User: How does a binder cover a site where exposed aromatic and aliphatic side chains lie among lysines and open backbone groups? The target is bleomycin resistance protein from bacteria, and the binder is a 91-residue helical minibinder.

Target: MIKKSIPQLPSLDLLKSKKFYEEKLGFKTLKEYDDILLLEKDGFELHLWLCDDPSIPQNSSVYYHVDSIDSMYADYNNKGIVHKNAHLSDKPWGMREFYVLDLDGNLLKFGKTIEN

Starting design: LSKTKKDFKSNRDYFEYLKREFYRYGSGLQDAIVKDTPKKVYYARMAQAVIDAVAELLPDVHGDPSLGDDVEAALYSFRDELQKLIDIVNQ

Computed backbone of the complex, before any changes:
């Protein structure tokens, strides 16, 4: 049985990523190493690994299922980080979603199941 | 699309196929728009193919007592979402 899933995303600059994830996305830093940054939010870990190829973040993503999506959207939108073409909306595939790009182009998707 | 209406025994089966194709190409197009990659052209073309298939199925749904109003509403929502995304690509 799988017990835990931890996303691994590339970062071109771990110090800049740390600042963005802490200040804009509300993550906490668990550990810092030279080549990997361990972050946590709401009990869920996210690891950023140091990368020297800019194309890798531009092709990487993570999808978060969230429960308080309207309040999270309001916070991130007020900070100006929600993508202009991915503001909060109800999708016909049954999810209420919005998206954020991090500094390096990693796509962070946030969604909640639409209950009928 | 790799399959067409004639590949399915029923309107229900064709609808379920289009629902999967809608998710595949709708979510793919949304991602490609946000990441601003050349893939958005391909995904827009495939999204249009789903719109065309929806238009083909809609008249048959109206005449099929085994399908409810929820199928028709879903098909309209697929079309409208995909058209919105295609319009962003064409701006």
């Amino acid at each position: 049985m799988i017990k835990k899933s931890i996303p691994q995303l590339p970062s071109l600059d771990l110090l800049k990523s740390k600042k963005f994830y802490e200040e804009k996305l509300g993550f906490k830093t668990l550990k810092e190493y030279d080549d990997i940054l361990l972050l946590e939010k709401d009990g869920f870990e996210l690891h950023l690994w140091l990368c020297d190829d800019p194309s890798i973040p531009q092709n990487s993503s993570v999808y978060y299922h969230v429960d308080s999506i309207d309040s999270m959207y309001a916070d991130y939108n007020n900070k100006g980080i929600v993508h202009k073409n991915a503001h909060l909306s109800d999708k016909p595939w049954g999810m209420r979603e919005f998206y954020v790009l991090d500094l390096d182009g990693n796509l962070l998707k946030f969604g909640k199941t639409i209950e009928n | 699309l790799s399959k067409t209406k004639k590949d399915f025994k029923s309107n229900r089966d064709y609808f379920e196929y289009l629902k999967r194709e809608f998710y595949r190409y709708g979510s793919g197009l949304q991602d490609a728009i946000v990441k601003d990659t050349p893939k958005k052209v391909y995904y827009a073309r495939m999204a249009q193919a789903v719109i065309d298939a929806v238009a083909e199925l809609l008249p048959d749904v109206h005449g099929d007592p085994s399908l409810g109003d929820d199928v028709e509403a879903a098909l309209y929502s697929f079309r409208d979402e995909l058209q919105k995304l295609i319009d962003i690509v064409n701006q």

Model: It has to balance burying nonpolar surface against taking water away from polar groups. All structures and binding outcomes here come from computation, not measurement.

User: Is the effect of mutating binder glycine 26 to proline positive, negative, or null for affinity?

Model: Strongly negative, in the prediction. Gly26 lies in helix 1 and just grazes the target's Trp93. With proline, no reliable bound arrangement emerges. Proline adds bulk and lacks the backbone NH a helix needs, so crowding or distortion could be responsible. The start remains the working design.

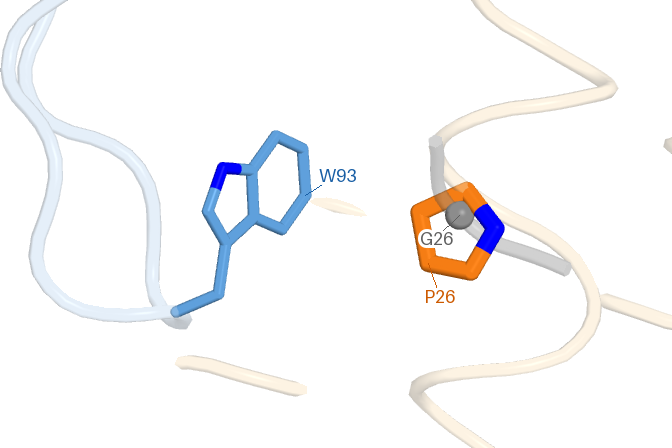
Glycine 26 to proline beside Trp93, with the old residue in gray, the new in orange and the target's in blue. Here and below, any dashes link polar atoms that lie close in one sampled model; some don't hold up in repeat predictions, and the text doesn't count them.

User: Is it true that changing glutamate 81 to phenylalanine would leave binding unaffected?

Model: No, predicted binding rises. Glu81, in helix 3, forms a salt bridge with the target's Lys91 and rests against Pro92. Phe81 lies against both and reaches Trp93 too. The added nonpolar contact seems to outweigh losing the salt bridge and a hydrogen bond from the binder's Gln30 to Lys91. This variant becomes the working design.

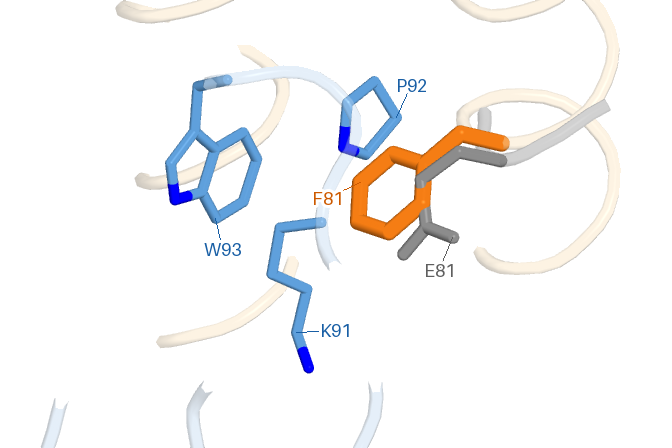
Glutamate 81 to phenylalanine, with target Lys91, Pro92 and Trp93.

User: Does glycine 26 to tryptophan disrupt association with the target?

Model: Yes, modelled association is severely disrupted. Glycine's light touch on the target's Trp93 gives way to a complex that cannot be placed with confidence. There is probably no room for so large a ring.

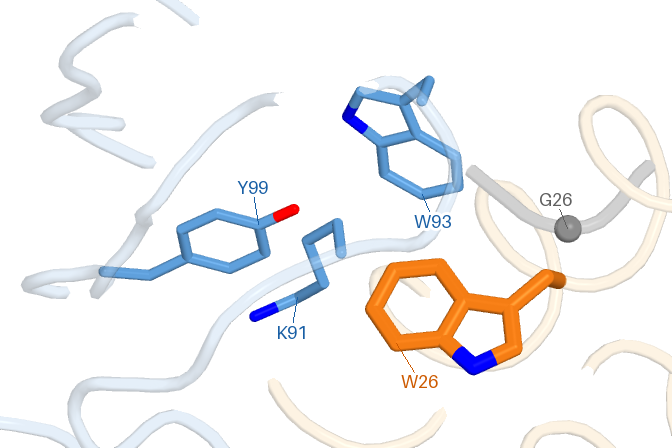
Glycine 26 to tryptophan, with target Lys91, Trp93 and Tyr99.

User: If we changed lysine 35 to histidine, would binding suffer?

Model: No, it is expected to hold steady. Lys35, in helix 1, hydrogen-bonds to the target backbone at Gln58 and Ser60 and leans on Gln58 and Leu107. Histidine keeps all this, touches Asn59 and adds a bond to the Gly105 backbone. These additions bring no evident benefit, and the mutation is not kept.

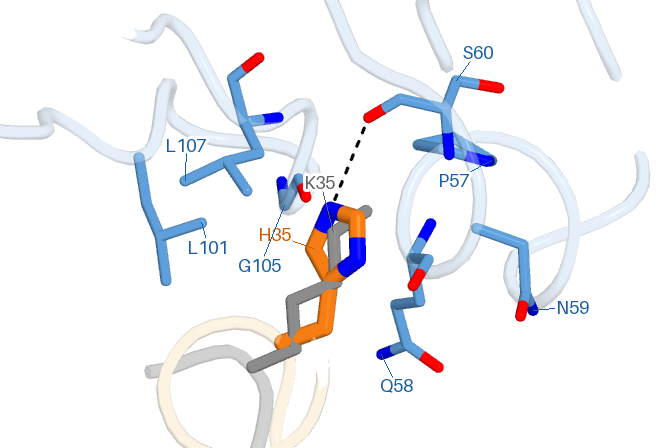
Lysine 35 to histidine, with target Gln58, Asn59, Ser60, Gly105 and Leu107.

User: Evaluate phenylalanine 81 to histidine: better binder, worse binder, or equivalent?

Model: A much worse binder, as computed. Histidine still meets the target's Lys91 and Pro92 but loses Trp93. A smaller, more polar ring probably suits this patch less well, so Phe81 stays.

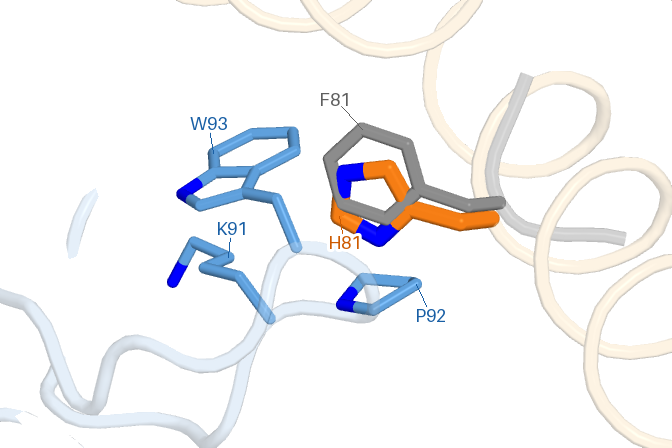
Phenylalanine 81 to histidine, with target Lys91, Pro92 and Trp93.

User: Is the effect of lysine 35 to glutamine positive, negative, or null?

Model: Positive for predicted affinity, and the working design takes it on. Glutamine keeps the bonds to the target backbone at Gln58 and Ser60 and adds one at Gly105, while packing against Leu107 but no longer Gln58. Histidine makes these three bonds without a gain, so the advantage may lie in the geometry of a flexible, neutral amide.

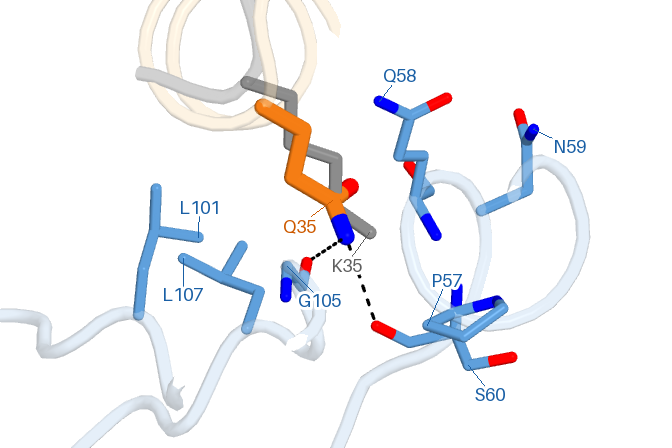
Lysine 35 to glutamine, with target Gln58, Ser60, Gly105 and Leu107.

User: Would phenylalanine 22 to glutamine leave binding unaffected?

Model: No, predicted binding drops sharply. Phe22, in helix 1, covers the target's Pro92 and Trp93, and the glutamine variant finds no convincing way to dock. A polar amide presumably cannot replace an aromatic face against those two rings.

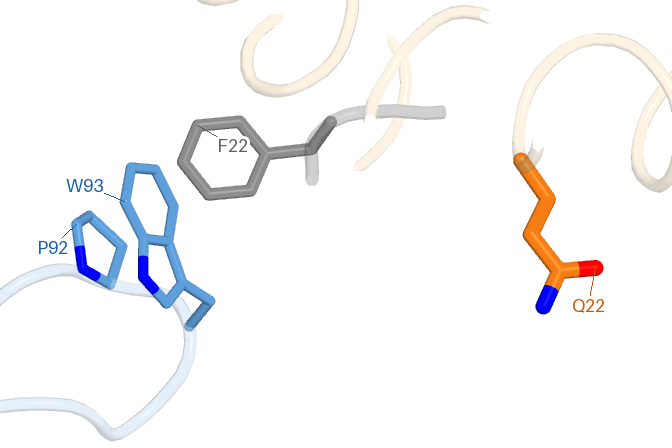
Phenylalanine 22 to glutamine, overlaid on the earlier design's pose, with target Pro92 and Trp93.

User: Does valine 34 to methionine disrupt association?

Model: Yes, the computed association weakens. Val34, in helix 1, nestles against the target's His83, Leu101 and Leu107. Methionine trades Leu101 for Asn85 and Ala86. Elsewhere, binder Gln35 gains packing against Gln58, but binder Ile33, Phe78 and Phe81 lose their respective contacts with Asn85, Pro92 and Lys91. The longer chain may shift how the binder sits, and valine is retained.

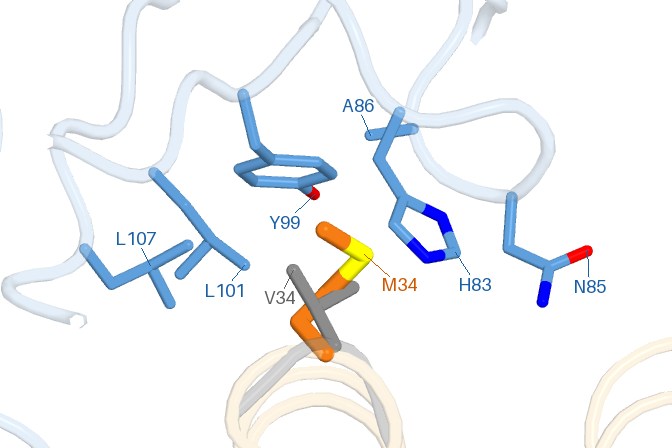
Valine 34 to methionine, with target His83, Asn85, Ala86, Leu101 and Leu107.

User: Would binding suffer on changing glycine 26 to serine?

Model: Yes, it is predicted to suffer greatly. Serine, like glycine, only brushes the target's Trp93, but binder Phe22 and Ser27 both lose that ring, and binder Asp31 stops packing against Lys109. Together with proline and tryptophan, this suggests that the helix approaches too closely here for even a small side chain.

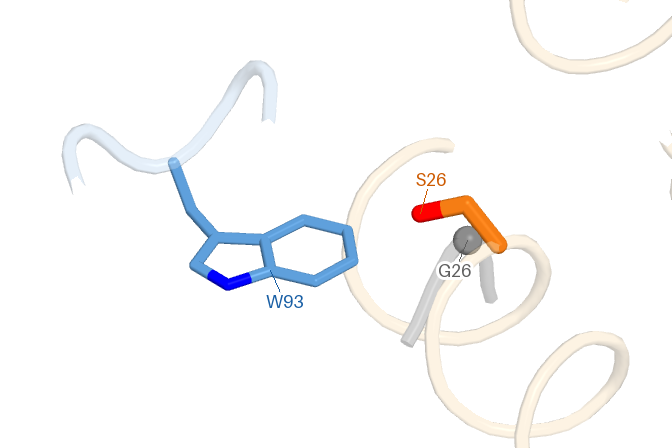
Glycine 26 to serine, with target Trp93.

User: Evaluate glutamine 35 to leucine: better, worse, or equivalent?

Model: Far worse, by prediction. Leucine keeps the contact with the target's Leu107, but its side chain cannot bond to the backbone of Gln58, Ser60 or Gly105, likely leaving those groups without partners. Binder Lys39 also loses its hydrogen bond to Asn59, and binder Asp31 its packing against Lys109.

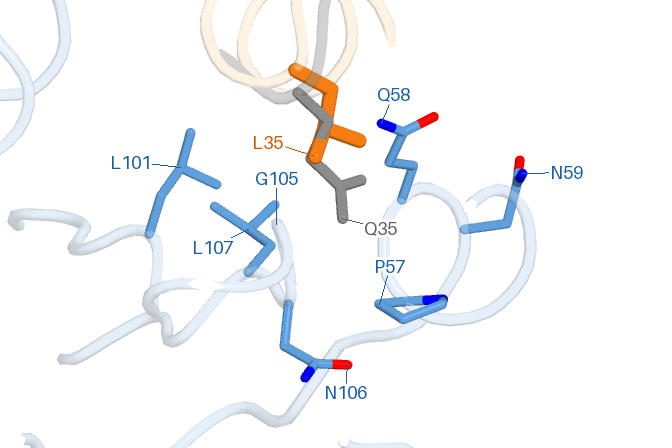
Glutamine 35 to leucine, with target Gln58, Asn59, Gly105 and Leu107.

User: Is valine 34 to leucine positive, negative, or null for affinity?

Model: Essentially null in the model. Leucine gives up the target's Leu101 and picks up Asn85, Ala86 and Tyr99. Binder Gln35 gains contacts with Pro57 and Gln58, while binder Ile33 and Phe81 lose Asn85 and Lys91, respectively. Gains and losses appear to cancel, and the working design keeps Val34.

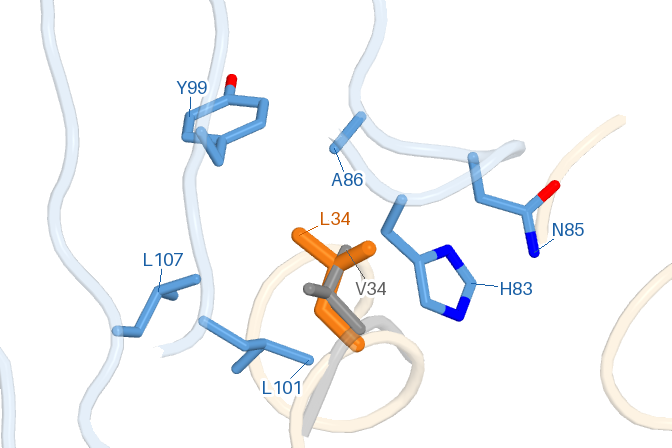
Valine 34 to leucine, with target His83, Asn85, Ala86, Tyr99, Leu101 and Leu107.

User: Is it true that aspartate 31 to glutamine would leave binding unaffected?

Model: No, modelled binding drops. Asp31, in helix 1, sits against the target's Leu107 and Lys109 and forms a salt bridge with the lysine. Glutamine keeps Leu107 and hydrogen-bonds to Ser61, which apparently does not repay the lost charge pair.

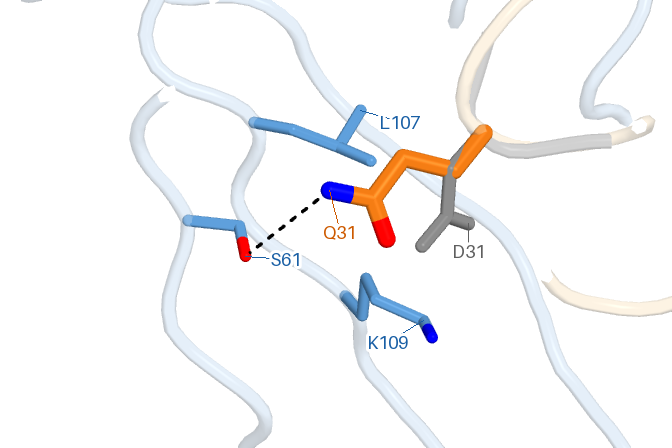
Aspartate 31 to glutamine, with target Ser61, Leu107 and Lys109.

User: Does aspartate 31 to valine disrupt association?

Model: Yes, association is expected to weaken. Of aspartate's two target partners, valine holds only Leu107. Both a polar and a nonpolar neutral replacement fall short, which points to the negative charge beside Lys109 as the useful feature.

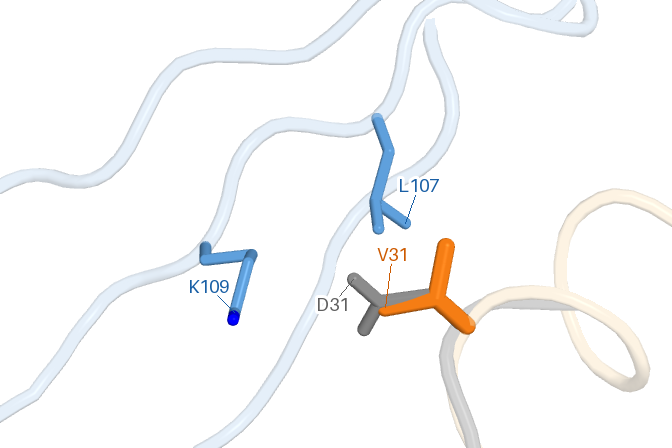
Aspartate 31 to valine, with target Leu107 and Lys109.

User: If we changed glutamine 30 to leucine, would binding suffer?

Model: No, predicted binding actually improves. In the working design, Gln30 on helix 1 both touches and hydrogen-bonds to the target's Tyr99. Leucine keeps only the packing, so the contacts alone do not explain the gain. It may be cheaper to bury against the ring, and it favors helices. This mutation is carried forward.

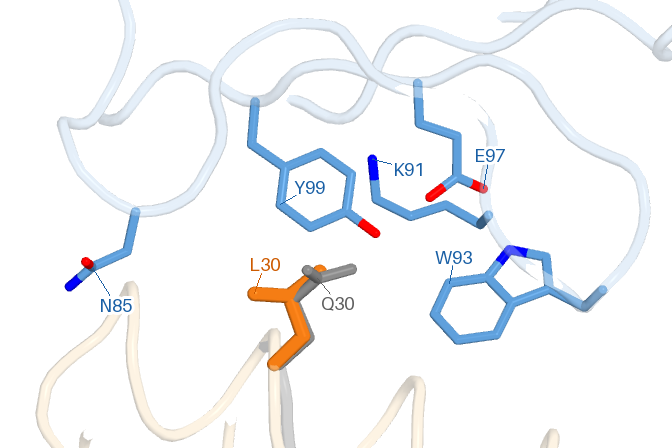
Glutamine 30 to leucine, with target Asn85, Lys91, Trp93, Glu97 and Tyr99.

User: With Leu30 and Gln35 in place, evaluate phenylalanine 81 to histidine: better, worse, or equivalent?

Model: A worse binder in the prediction, though by less than before. This time histidine keeps the target's Pro92 and Trp93 but loses Lys91, and binder Asp31 no longer packs against Lys109. Since the lost partner differs between the two histidine variants, the ring's polarity is a likelier cause than any single contact.

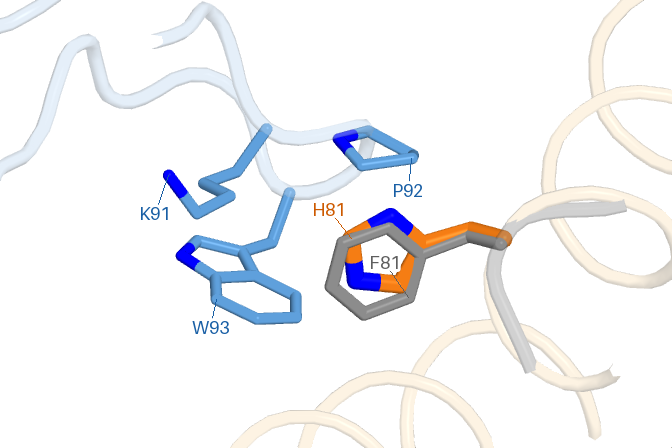
Phenylalanine 81 to histidine, beside target Lys91, Pro92 and Trp93.

User: Is the effect of threonine 37 to glutamine positive, negative, or null?

Model: About null for computed affinity. Thr37, in a binder loop, skims the target's Gln58 and Asn59. Glutamine hydrogen-bonds to the Gln58 backbone and to Asn59, but binder Lys39 loses its own bond to Asn59. This may amount to an even exchange, and Thr37 stays.

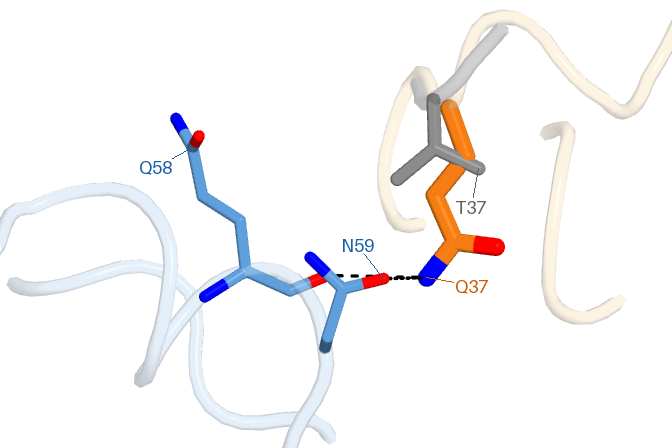
Threonine 37 to glutamine, with target Gln58 and Asn59.

User: Which variant ranks highest overall?

Model: The one combining glutamate 81 to phenylalanine, lysine 35 to glutamine and glutamine 30 to leucine. It is predicted to bind far better than the start, with a confidently modelled interface.

Its sequence: LSKTKKDFKSNRDYFEYLKREFYRYGSGLLDAIVQDTPKKVYYARMAQAVIDAVAELLPDVHGDPSLGDDVEAALYSFRDFLQKLIDIVNQ

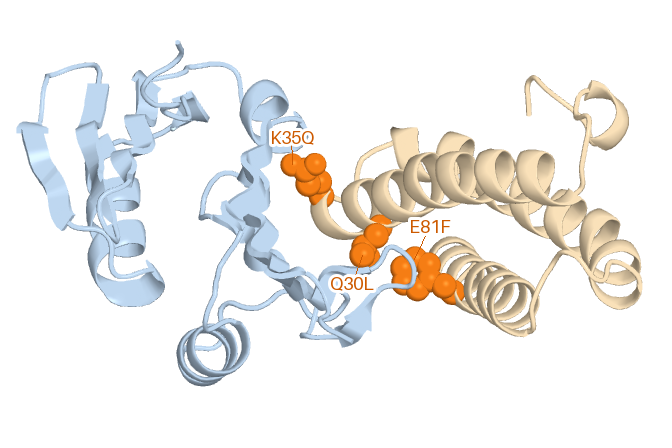
The whole final complex, with the target in pale blue, the binder in pale orange and side chains that differ from the start as orange spheres.

User: What does this target want from a binder?

Model: The predictions favor nonpolar rings around the target's Pro92 and Trp93, supplied by binder Phe22 and Phe81. Binder Tyr23 and Phe78 also touch this patch, though no variant tests them. Along helix 1, they favor glycine at 26, leucine at 30 against the target's Tyr99, and valine or leucine at 34 against its His83 and Leu107.

The favored polar residues have specific partners: binder Asp31 pairs with the target's Lys109, and binder Gln35 bonds to the target backbone at Gln58, Ser60 and Gly105.

The predictions argue against adding a side chain at binder position 26, polar replacements at 22 or 81, neutralizing 31, methionine at 34 and a purely hydrocarbon side chain at 35. Extra hydrogen bonds alone are no guarantee, since His35 and Gln37 each add some without improving predicted binding.